Interviewer: What is the target, and where does the binder sit?

Designer: It is an iron-containing redox enzyme family protein from Actinomycetota, possibly just one domain. The site is mostly helical, with nonpolar side chains among polar and charged ones. All structures and binding effects here are computed rather than measured, so they may be mistaken.

Interviewer: The target sequence is: MMAVDADRVEKELTEVMNSQWFETGPFMIEFAEGKVPKEKLVRFAPSYCFQVDNFKRCVAAVYAKAEPRDVRELMLENIEEEHGEGDPSRDHAQLVARFGRALGADLPTPYDLEPIPESRQWVERILKVCLEEEFVVGLAALSYGIEARTRTMAFLGQIYKEKYGISVEDLEFFFMHIEADEEHAGRAIELIRKYLTTEEQLERAKWAVGEVLDATRVVAEGMERVCSA

The starting 83-residue minibinder is: MSRFEEALELLARIIKNGEDDTELAVLLVKSYGKEFGFDKEETEEIVDALEENKDDEEKRERALTELVRLIIKKRGSKLLSAV

A model of the two together, with the target as the first chain:
């Protein structure tokens, strides 16, 4: 019987995370040039709130499935951070709503909003993975599919700041993730290396990361549809 | 961590800190330009723009934003999440 090597696990999951290269579409290019009007960009804000508000349910699913205490401790910390660490006004969905209002959205609450279908499917597809797969597979999906990739939110923040004149304060959600994601991503990677030990688990984890990436690509298409109409 | 991920993290930290470090941004572009999808000529042009605009805060911000725009143009579908 052979367990998979932890360095191999990390290498192959990273390869999946980075394997889906395709050309940037015209919408993202126009956005980066500041050419997409704010009144169109704002149309995605409720869907963005919806995704952020519901993401912590995916973390809770991994929490519920994780028998190891160290995995549950990390998931609890992630959930607490997403909820604002004891301050409900700092729930991450509230930070997204603040950004949405700076774009011009009428968003008195980030909660109970109707998202575009792609955003609802994003939550449903990721939650399904986290509920149905072994906890280490769900952990890999969240880590390599989402948390390891959020460091680039600062790039979106820079475009909104410089091209759209949105304040750093209203862009807090975009700039906060560098520090938080770095620590949690590193701890998650260590736990994946510790608990992902079989070929079957690795095969499922690679599929699960791909599932998250595809769900995210589909959201990008939906955002383009509503913000270009 | 791949070289591409290293490049993304370094640039994100330059952006987040709010302090312009033109020297670090130039080093980043010289060291990781290929990972961002730049050829040699594009790399040289970007470095020149960063250095030419280093003496004024507003100009530094525009030059940094232009770098981000060019990376998005080359790699944006993989670089940026819709979320």
């Amino acid at each position: 019987m052979m367990a998979v090597d932890a360095d191999r696990v990390e290498k192959e999951l990273t390869e999946v995370m980075n394997s889906q290269w395709f050309e940037t579409g015209p919408f993202m290019i126009e956005f980066a040039e500041g050419k997409v009007p704010k009144e169109k960009l704002v149309r995605f804000a409720p869907s963005y709130c919806f995704q952020v508000d519901n993401f912590k349910r995916c973390v809770a699913a991994v929490y519920a499935k994780a028998e190891p205490r160290d995995v549950r401790e990390l998931m609890l910390e992630n959930i607490e951070e997403e909820h604002g660490e004891g301050d409900p006004s700092r729930d991450h969905a509230q930070l997204v709503a603040r950004f949405g209002r700076a774009l011009g959205a009428d968003l008195p609450t980030p909660y109970d909003l109707e998202p575009i279908p792609e955003s609802r499917q994003w939550v449903e597809r990721i939650l399904k993975v986290c509920l149905e797969e072994e906890f280490v597979v769900g952990l890999a999906a969240l880590s390599y599919g989402i948390e390891a990739r959020t460091r680039t939110m600062a790039f979106l923040g820079q475009i909104y700041k410089e091209k759209y004149g949105i304040s750093v304060e209203d862009l807090e959600f975009f700039f906060m993730h560098i520090e938080a994601d770095e620590e949690h991503a590193g701890r998650a990677i260590e736990l994946i290396r510790k608990y992902l030990t079989t070929e079957e688990q690795l095969e499922r984890a690679k599929w699960a990361v791909g599932e998250v990436l595809d769900a995210t690509r589909v959201v990008a298409e939906g955002m383009e549809r509503v913000c270009s109409a | 961590m791949s070289r591409f991920e290293e490049a993304l993290e370094l640039l994100a930290r330059i952006i987040k800190n709010g302090e312009d470090d033109t020297e670090l941004a130039v080093l980043l572009v010289k060291s990781y330009g290929k990972e961002f999808g730049f050829d040699k000529e594009e790399t040289e042009e970007i470095v020149d723009a960063l250095e030419e605009n280093k003496d004024d805060e507003e100009k530094r911000e525009r030059a940094l934003t232009e770098l981000v725009r060019l990376i998005i143009k080359k790699r944006g579908s993989k670089l940026l999440s819709a979320v």

What comes of changing phenylalanine 4 to tyrosine and glutamate 61 to isoleucine in the binder?

Designer: Phe4, in helix 1, rests against target Trp21. Glu61, in helix 4, hydrogen-bonds to target Gln158 and forms a salt bridge with Lys161. The mutant is predicted to bind far worse and has no reliable placement. Isoleucine cannot make those polar contacts, though either edit could be responsible.

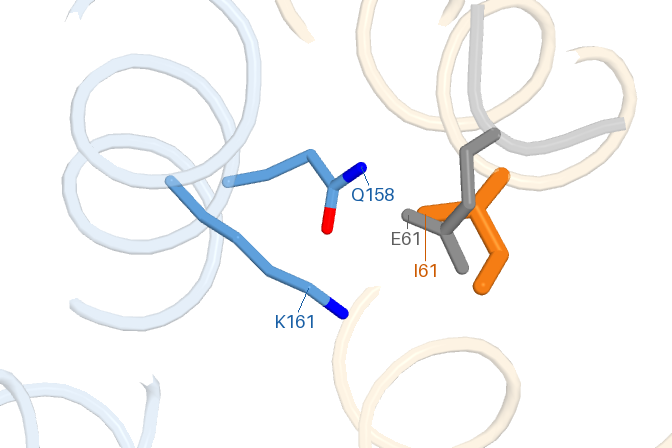
Glutamate 61 to isoleucine, overlaid on the earlier pose near target Gln158 and Lys161, with the old side chain gray, the new orange and target residues blue. These views use one predicted model apiece and draw its polar contacts as dashes; the discussion ignores those that don't recur across predictions.

Interviewer: And isoleucine 72 to valine with arginine 75 to leucine?

Designer: In helix 4, Ile72 contacts target Ala32 and Ile159, its backbone bonding to Thr24, while binder Arg75 lies against target Trp21. Predicted affinity is far lower. The model cannot settle on a pose, perhaps because both shorter side chains give up packing.

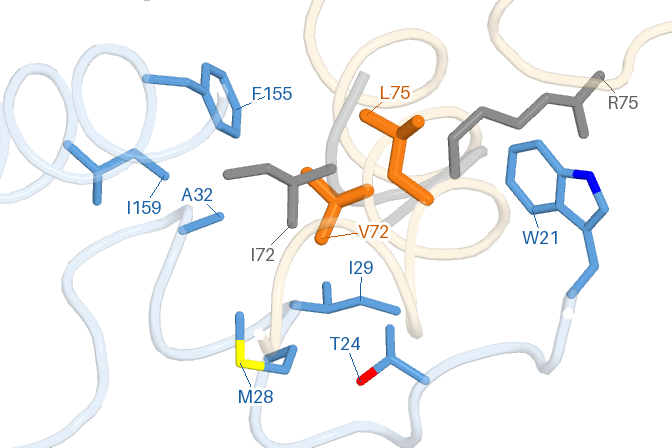
Isoleucine 72 to valine and arginine 75 to leucine, near target Trp21, Ala32 and Ile159.

Interviewer: What about glutamate 5 to arginine with leucine 64 to isoleucine?

Designer: Glu5, in helix 1, touches target Met17; Leu64, in helix 4, only grazes target Gln158. The pair is predicted to destabilize the complex severely. Without a dependable pose, contacts cannot explain why.

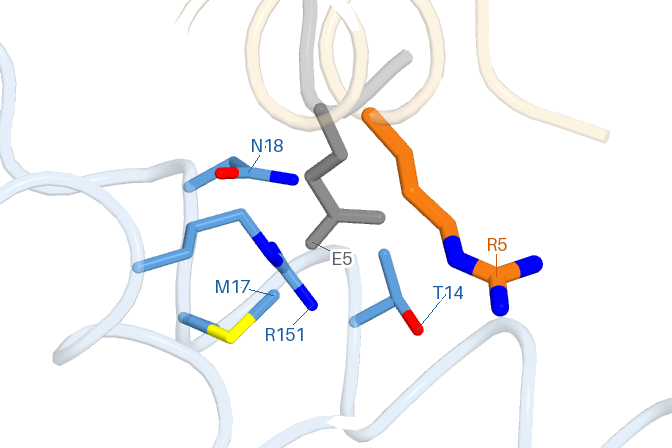
Glutamate 5 to arginine, overlaid on the earlier pose near target Met17 and Arg151.

Interviewer: Lysine 78 to tyrosine?

Designer: At the end of helix 4, Lys78 lies against target Gln20 and Phe22, hydrogen-bonding to Gln20's backbone and, through its own backbone, to Arg149. This mutant is predicted to bind better and becomes the running best. Tyrosine keeps the Arg149 bond, adds one to target Asn18, and packs against Asn18, Trp21 and Arg149. Its broad ring probably fits this surface better than a flexible chain.

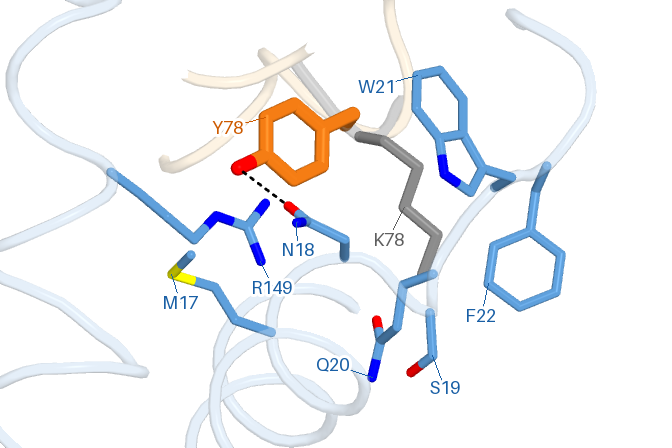
Lysine 78 to tyrosine, among target Asn18, Trp21 and Arg149.

Interviewer: Alanine 12 to glycine?

Designer: Ala12, in helix 1, sits against target Ile178. Predicted affinity is about the same, so alanine stays. Glycine merely brushes target Ala154, Phe155 and Ile178, suggesting the methyl group contributes little.

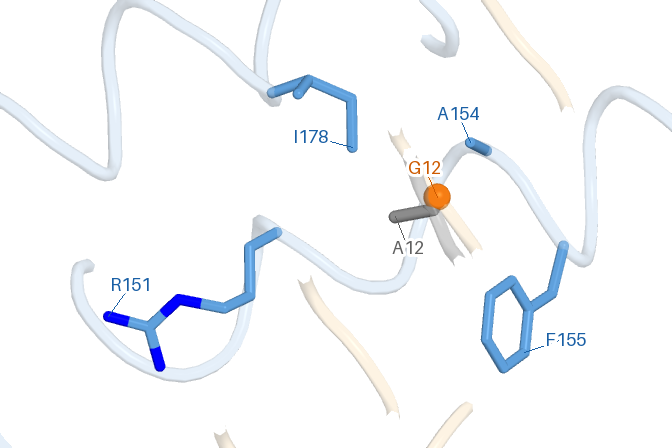
Alanine 12 to glycine, near target Ala154, Phe155 and Ile178.

Interviewer: How about glutamate 5 to aspartate with leucine 80 to isoleucine?

Designer: Glu5 meets target Met17, and Leu80, in the binder's tail loop, meets target Met28 and Ala220. The mutant is comparable by the score and is not kept. Aspartate makes only glancing contacts, while isoleucine packs against target Met223, possibly trading one nonpolar contact for another.

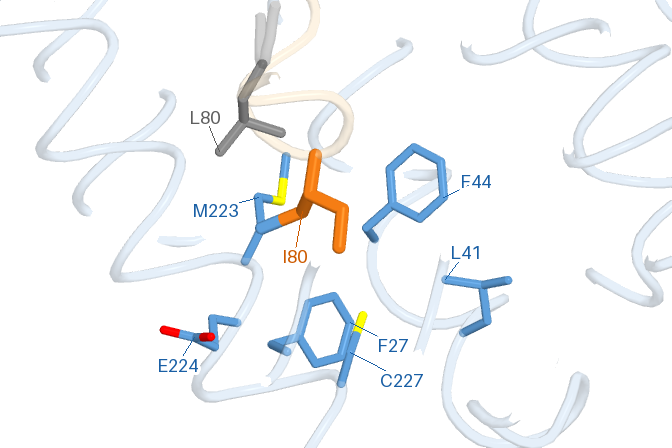
Leucine 80 to isoleucine near target Phe44 and Met223, with the old binder overlaid on the new pose.

Interviewer: Glutamate 61 to aspartate with leucine 79 to isoleucine?

Designer: Glu61 bonds to target Gln158 and Lys161; Leu79, in the tail, rests on target Thr152 and Phe155. Together the edits are predicted to stabilize the complex, and both join the running best. Each new residue keeps those partners, while binder Leu8 replaces binder Glu9 against target Arg151. A subtly better fit is plausible, but neither edit can be credited alone.

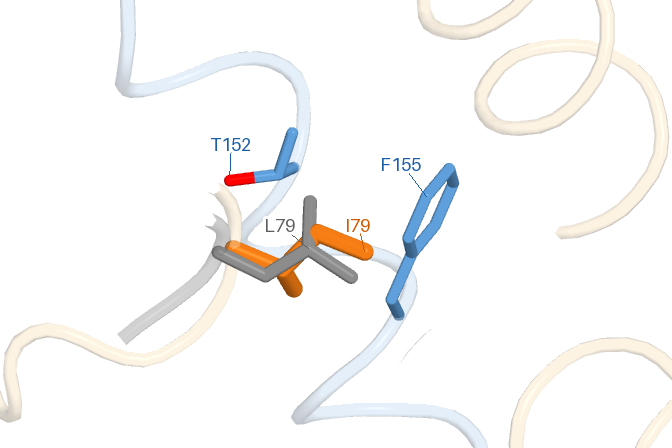
Leucine 79 to isoleucine, beside target Thr152 and Phe155.

Interviewer: What of isoleucine 72 to tyrosine with isoleucine 79 to arginine?

Designer: Ile72 contacts target Thr24, Ala32 and Ile159; binder Ile79 contacts target Thr152 and Phe155. The mutant is expected to be a far weaker binder. No trustworthy pose emerges. Tyrosine may be too bulky, or arginine may bring charge into largely nonpolar surroundings.

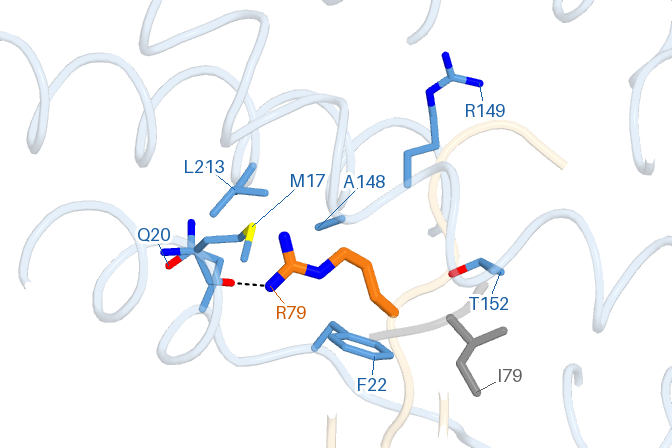
Isoleucine 79 to arginine, near target Phe22, Arg149 and Thr152.

Interviewer: Lysine 16 to serine with leucine 64 to histidine?

Designer: Lys16, in helix 1, touches target Ile178 and pairs with Glu179; binder Leu64 grazes target Gln158. By the score, this mutant is far inferior. Serine hydrogen-bonds to Gln158, histidine finds no lasting partner, and helix 1 loses packing. The missing salt bridge may matter, as may replacing the leucine.

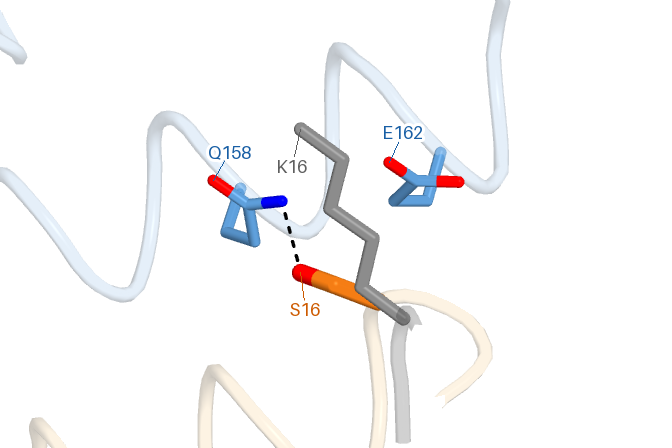
Lysine 16 to serine near target Gln158 and Glu162, with the old binder overlaid on the new pose.

Interviewer: Leucine 64 to glutamine with valine 83 to methionine?

Designer: Leu64 skims target Gln158, and the binder's terminal Val83 contacts target Tyr48, Gln51 and Trp122. Predicted affinity is much lower. Methionine lies against target Phe27, Met28 and Phe31, glutamine has no stable target contact, and binder Asp61 approaches target Glu162. Repulsion between those acids could contribute.

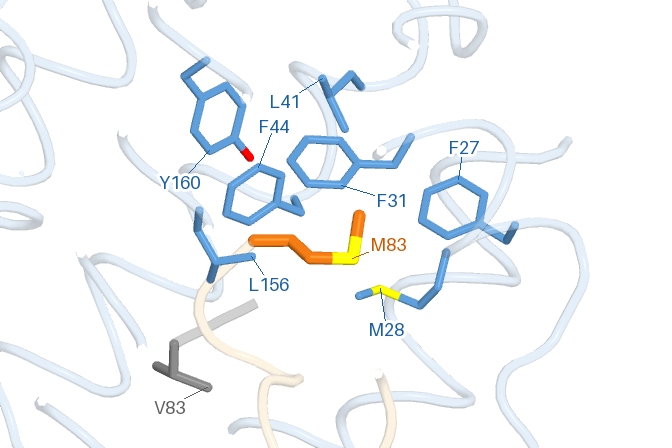
Valine 83 to methionine near target Phe27, Met28 and Phe31, with the old binder overlaid on the new pose.

Interviewer: And leucine 64 to alanine alone?

Designer: Again, the leucine only skims target Gln158. This single edit is predicted to destabilize the complex greatly. Alanine still grazes Gln158, but binder Ile15 and Thr65 lose packing against target Ala154 and Lys163, respectively. Since every replacement tried at 64 accompanies a large drop, leucine's shape probably supports the binder's own helical arrangement.

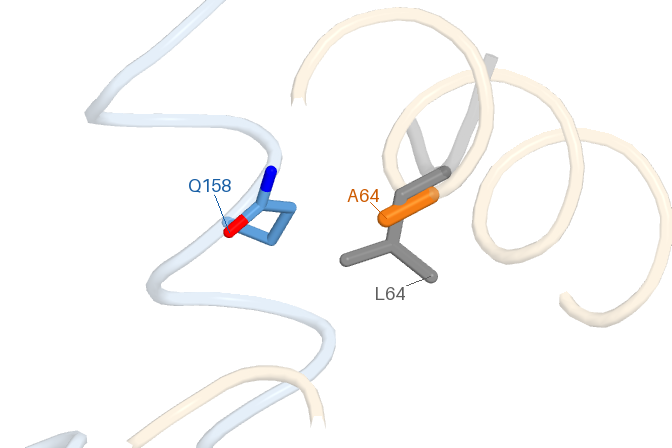
Leucine 64 to alanine, beside target Gln158.

Interviewer: Lysine 74 to serine with isoleucine 79 to leucine?

Designer: Lys74, in helix 4, brushes target Thr24; binder Ile79 rests on target Thr152 and Phe155. The mutant is predicted to bind worse. Both positions keep their contacts, but binder Glu9 again takes Leu8's place against target Arg151. That reversal hints that isoleucine suits 79 better, though the serine prevents a clean comparison.

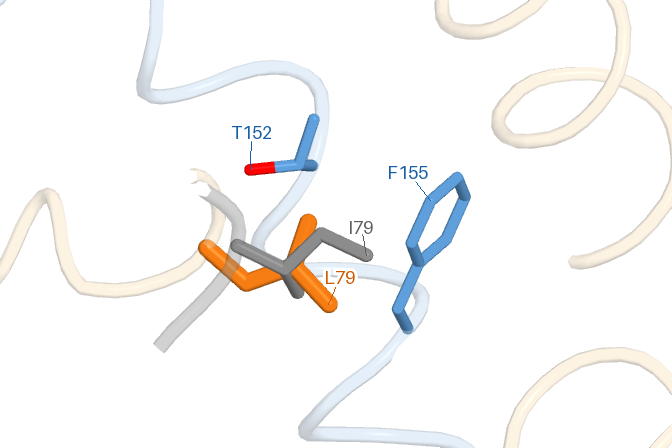
Isoleucine 79 to leucine, beside target Thr152 and Phe155.

Interviewer: Serine 81 to glycine?

Designer: This tail serine lightly touches target Arg149 and Thr216. Predicted affinity is essentially unchanged, and the running best stands. Glycine makes the same faint contacts, so the side chain seems dispensable.

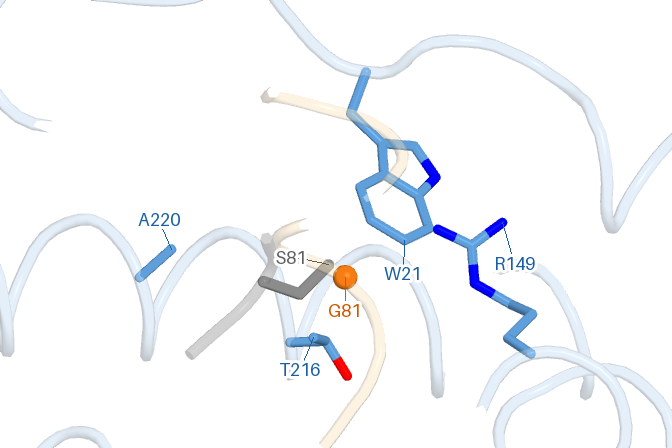
Serine 81 to glycine, near target Arg149 and Thr216.

Interviewer: Glutamate 5 to histidine with isoleucine 79 to tyrosine?

Designer: Glu5 touches target Met17, and binder Ile79 covers target Thr152 and Phe155. The result is expected to be a weaker binder. Histidine keeps Met17 and hydrogen-bonds to target Asn18, a bond binder Tyr78 loses. The new tyrosine only grazes target Leu156, so lost packing at 79 is a plausible cause.

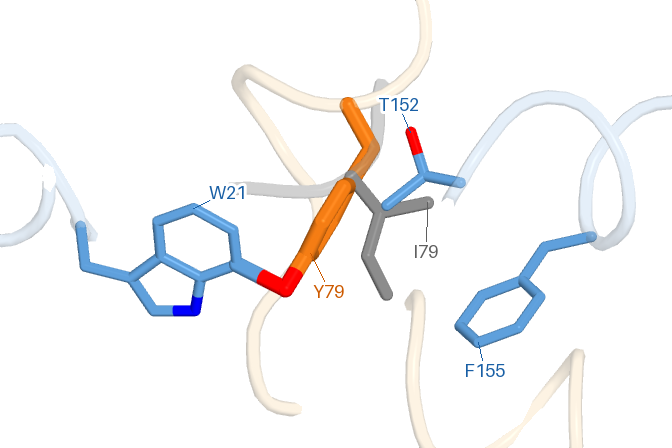
Isoleucine 79 to tyrosine, near target Trp21, Thr152 and Phe155.

Interviewer: Leucine 8 to phenylalanine with leucine 80 to tyrosine?

Designer: Leu8, in helix 1, contacts target Arg151, Thr152 and Phe155; binder Leu80 contacts target Met28. The mutant is superior by the score and becomes the running best. Phenylalanine keeps Thr152 and Phe155, tyrosine just brushes target Thr216, and binder Glu9 gains a salt bridge to Arg151. Aromatic packing and that bridge may explain the gain, but the edits are not tested separately.

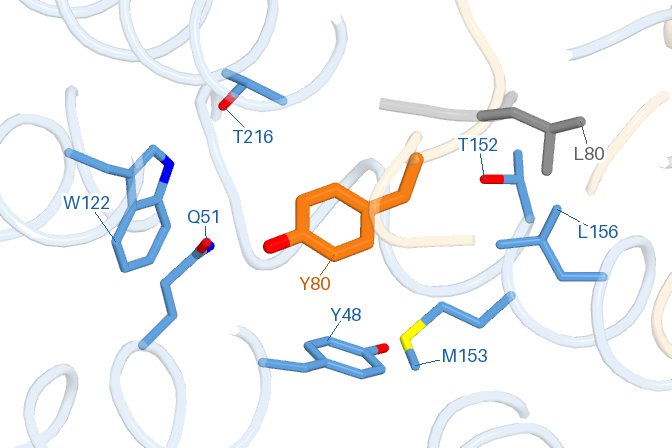
Leucine 80 to tyrosine, near target Tyr48, Leu156 and Thr216.

Interviewer: Which design is best overall?

Designer: The one carrying Phe8, Asp61, Tyr78, Ile79 and Tyr80. It is predicted to bind far better than the start, with a confidently modelled interface. Its sequence is: MSRFEEAFELLARIIKNGEDDTELAVLLVKSYGKEFGFDKEETEEIVDALEENKDDEEKRDRALTELVRLIIKKRGSYIYSAV

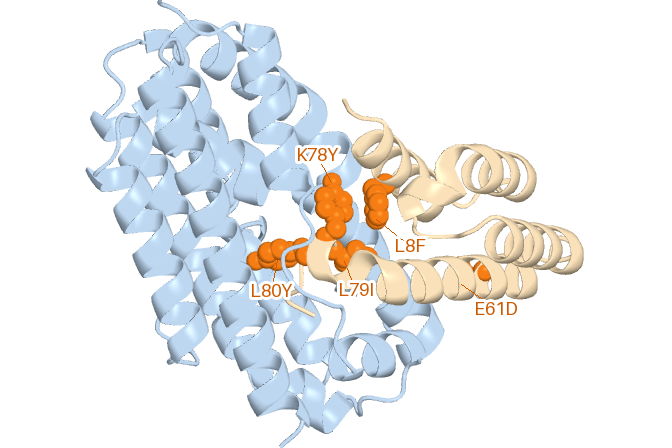
The final complex, with the target pale blue, the binder pale orange and side chains that differ from the start as orange spheres.

Interviewer: So what does this target want from a binder?

Designer: The predictions favor nonpolar side chains at binder positions 8, 11, 15, 68, 71 and 79 around target Phe155, with isoleucine at 72 against target Ala32 and Ile159. Tyrosine at 78, beside target Arg149, is the only gain isolated to a single edit. Around this core, the favored design pairs charges: binder Glu5 and Glu9 with target Arg151, and binder Arg13, Lys16, Asp61 and Arg69 with target Glu182, Glu179, Lys161 and Glu33, respectively.

Binder positions 12 and 81 tolerate glycine. The predictions argue against replacing binder Leu64, despite its slight contact with the target. Less certainly, because the edits come in pairs, they disfavor resizing 72, putting arginine or tyrosine at 79, and removing the charges at 16 or 61.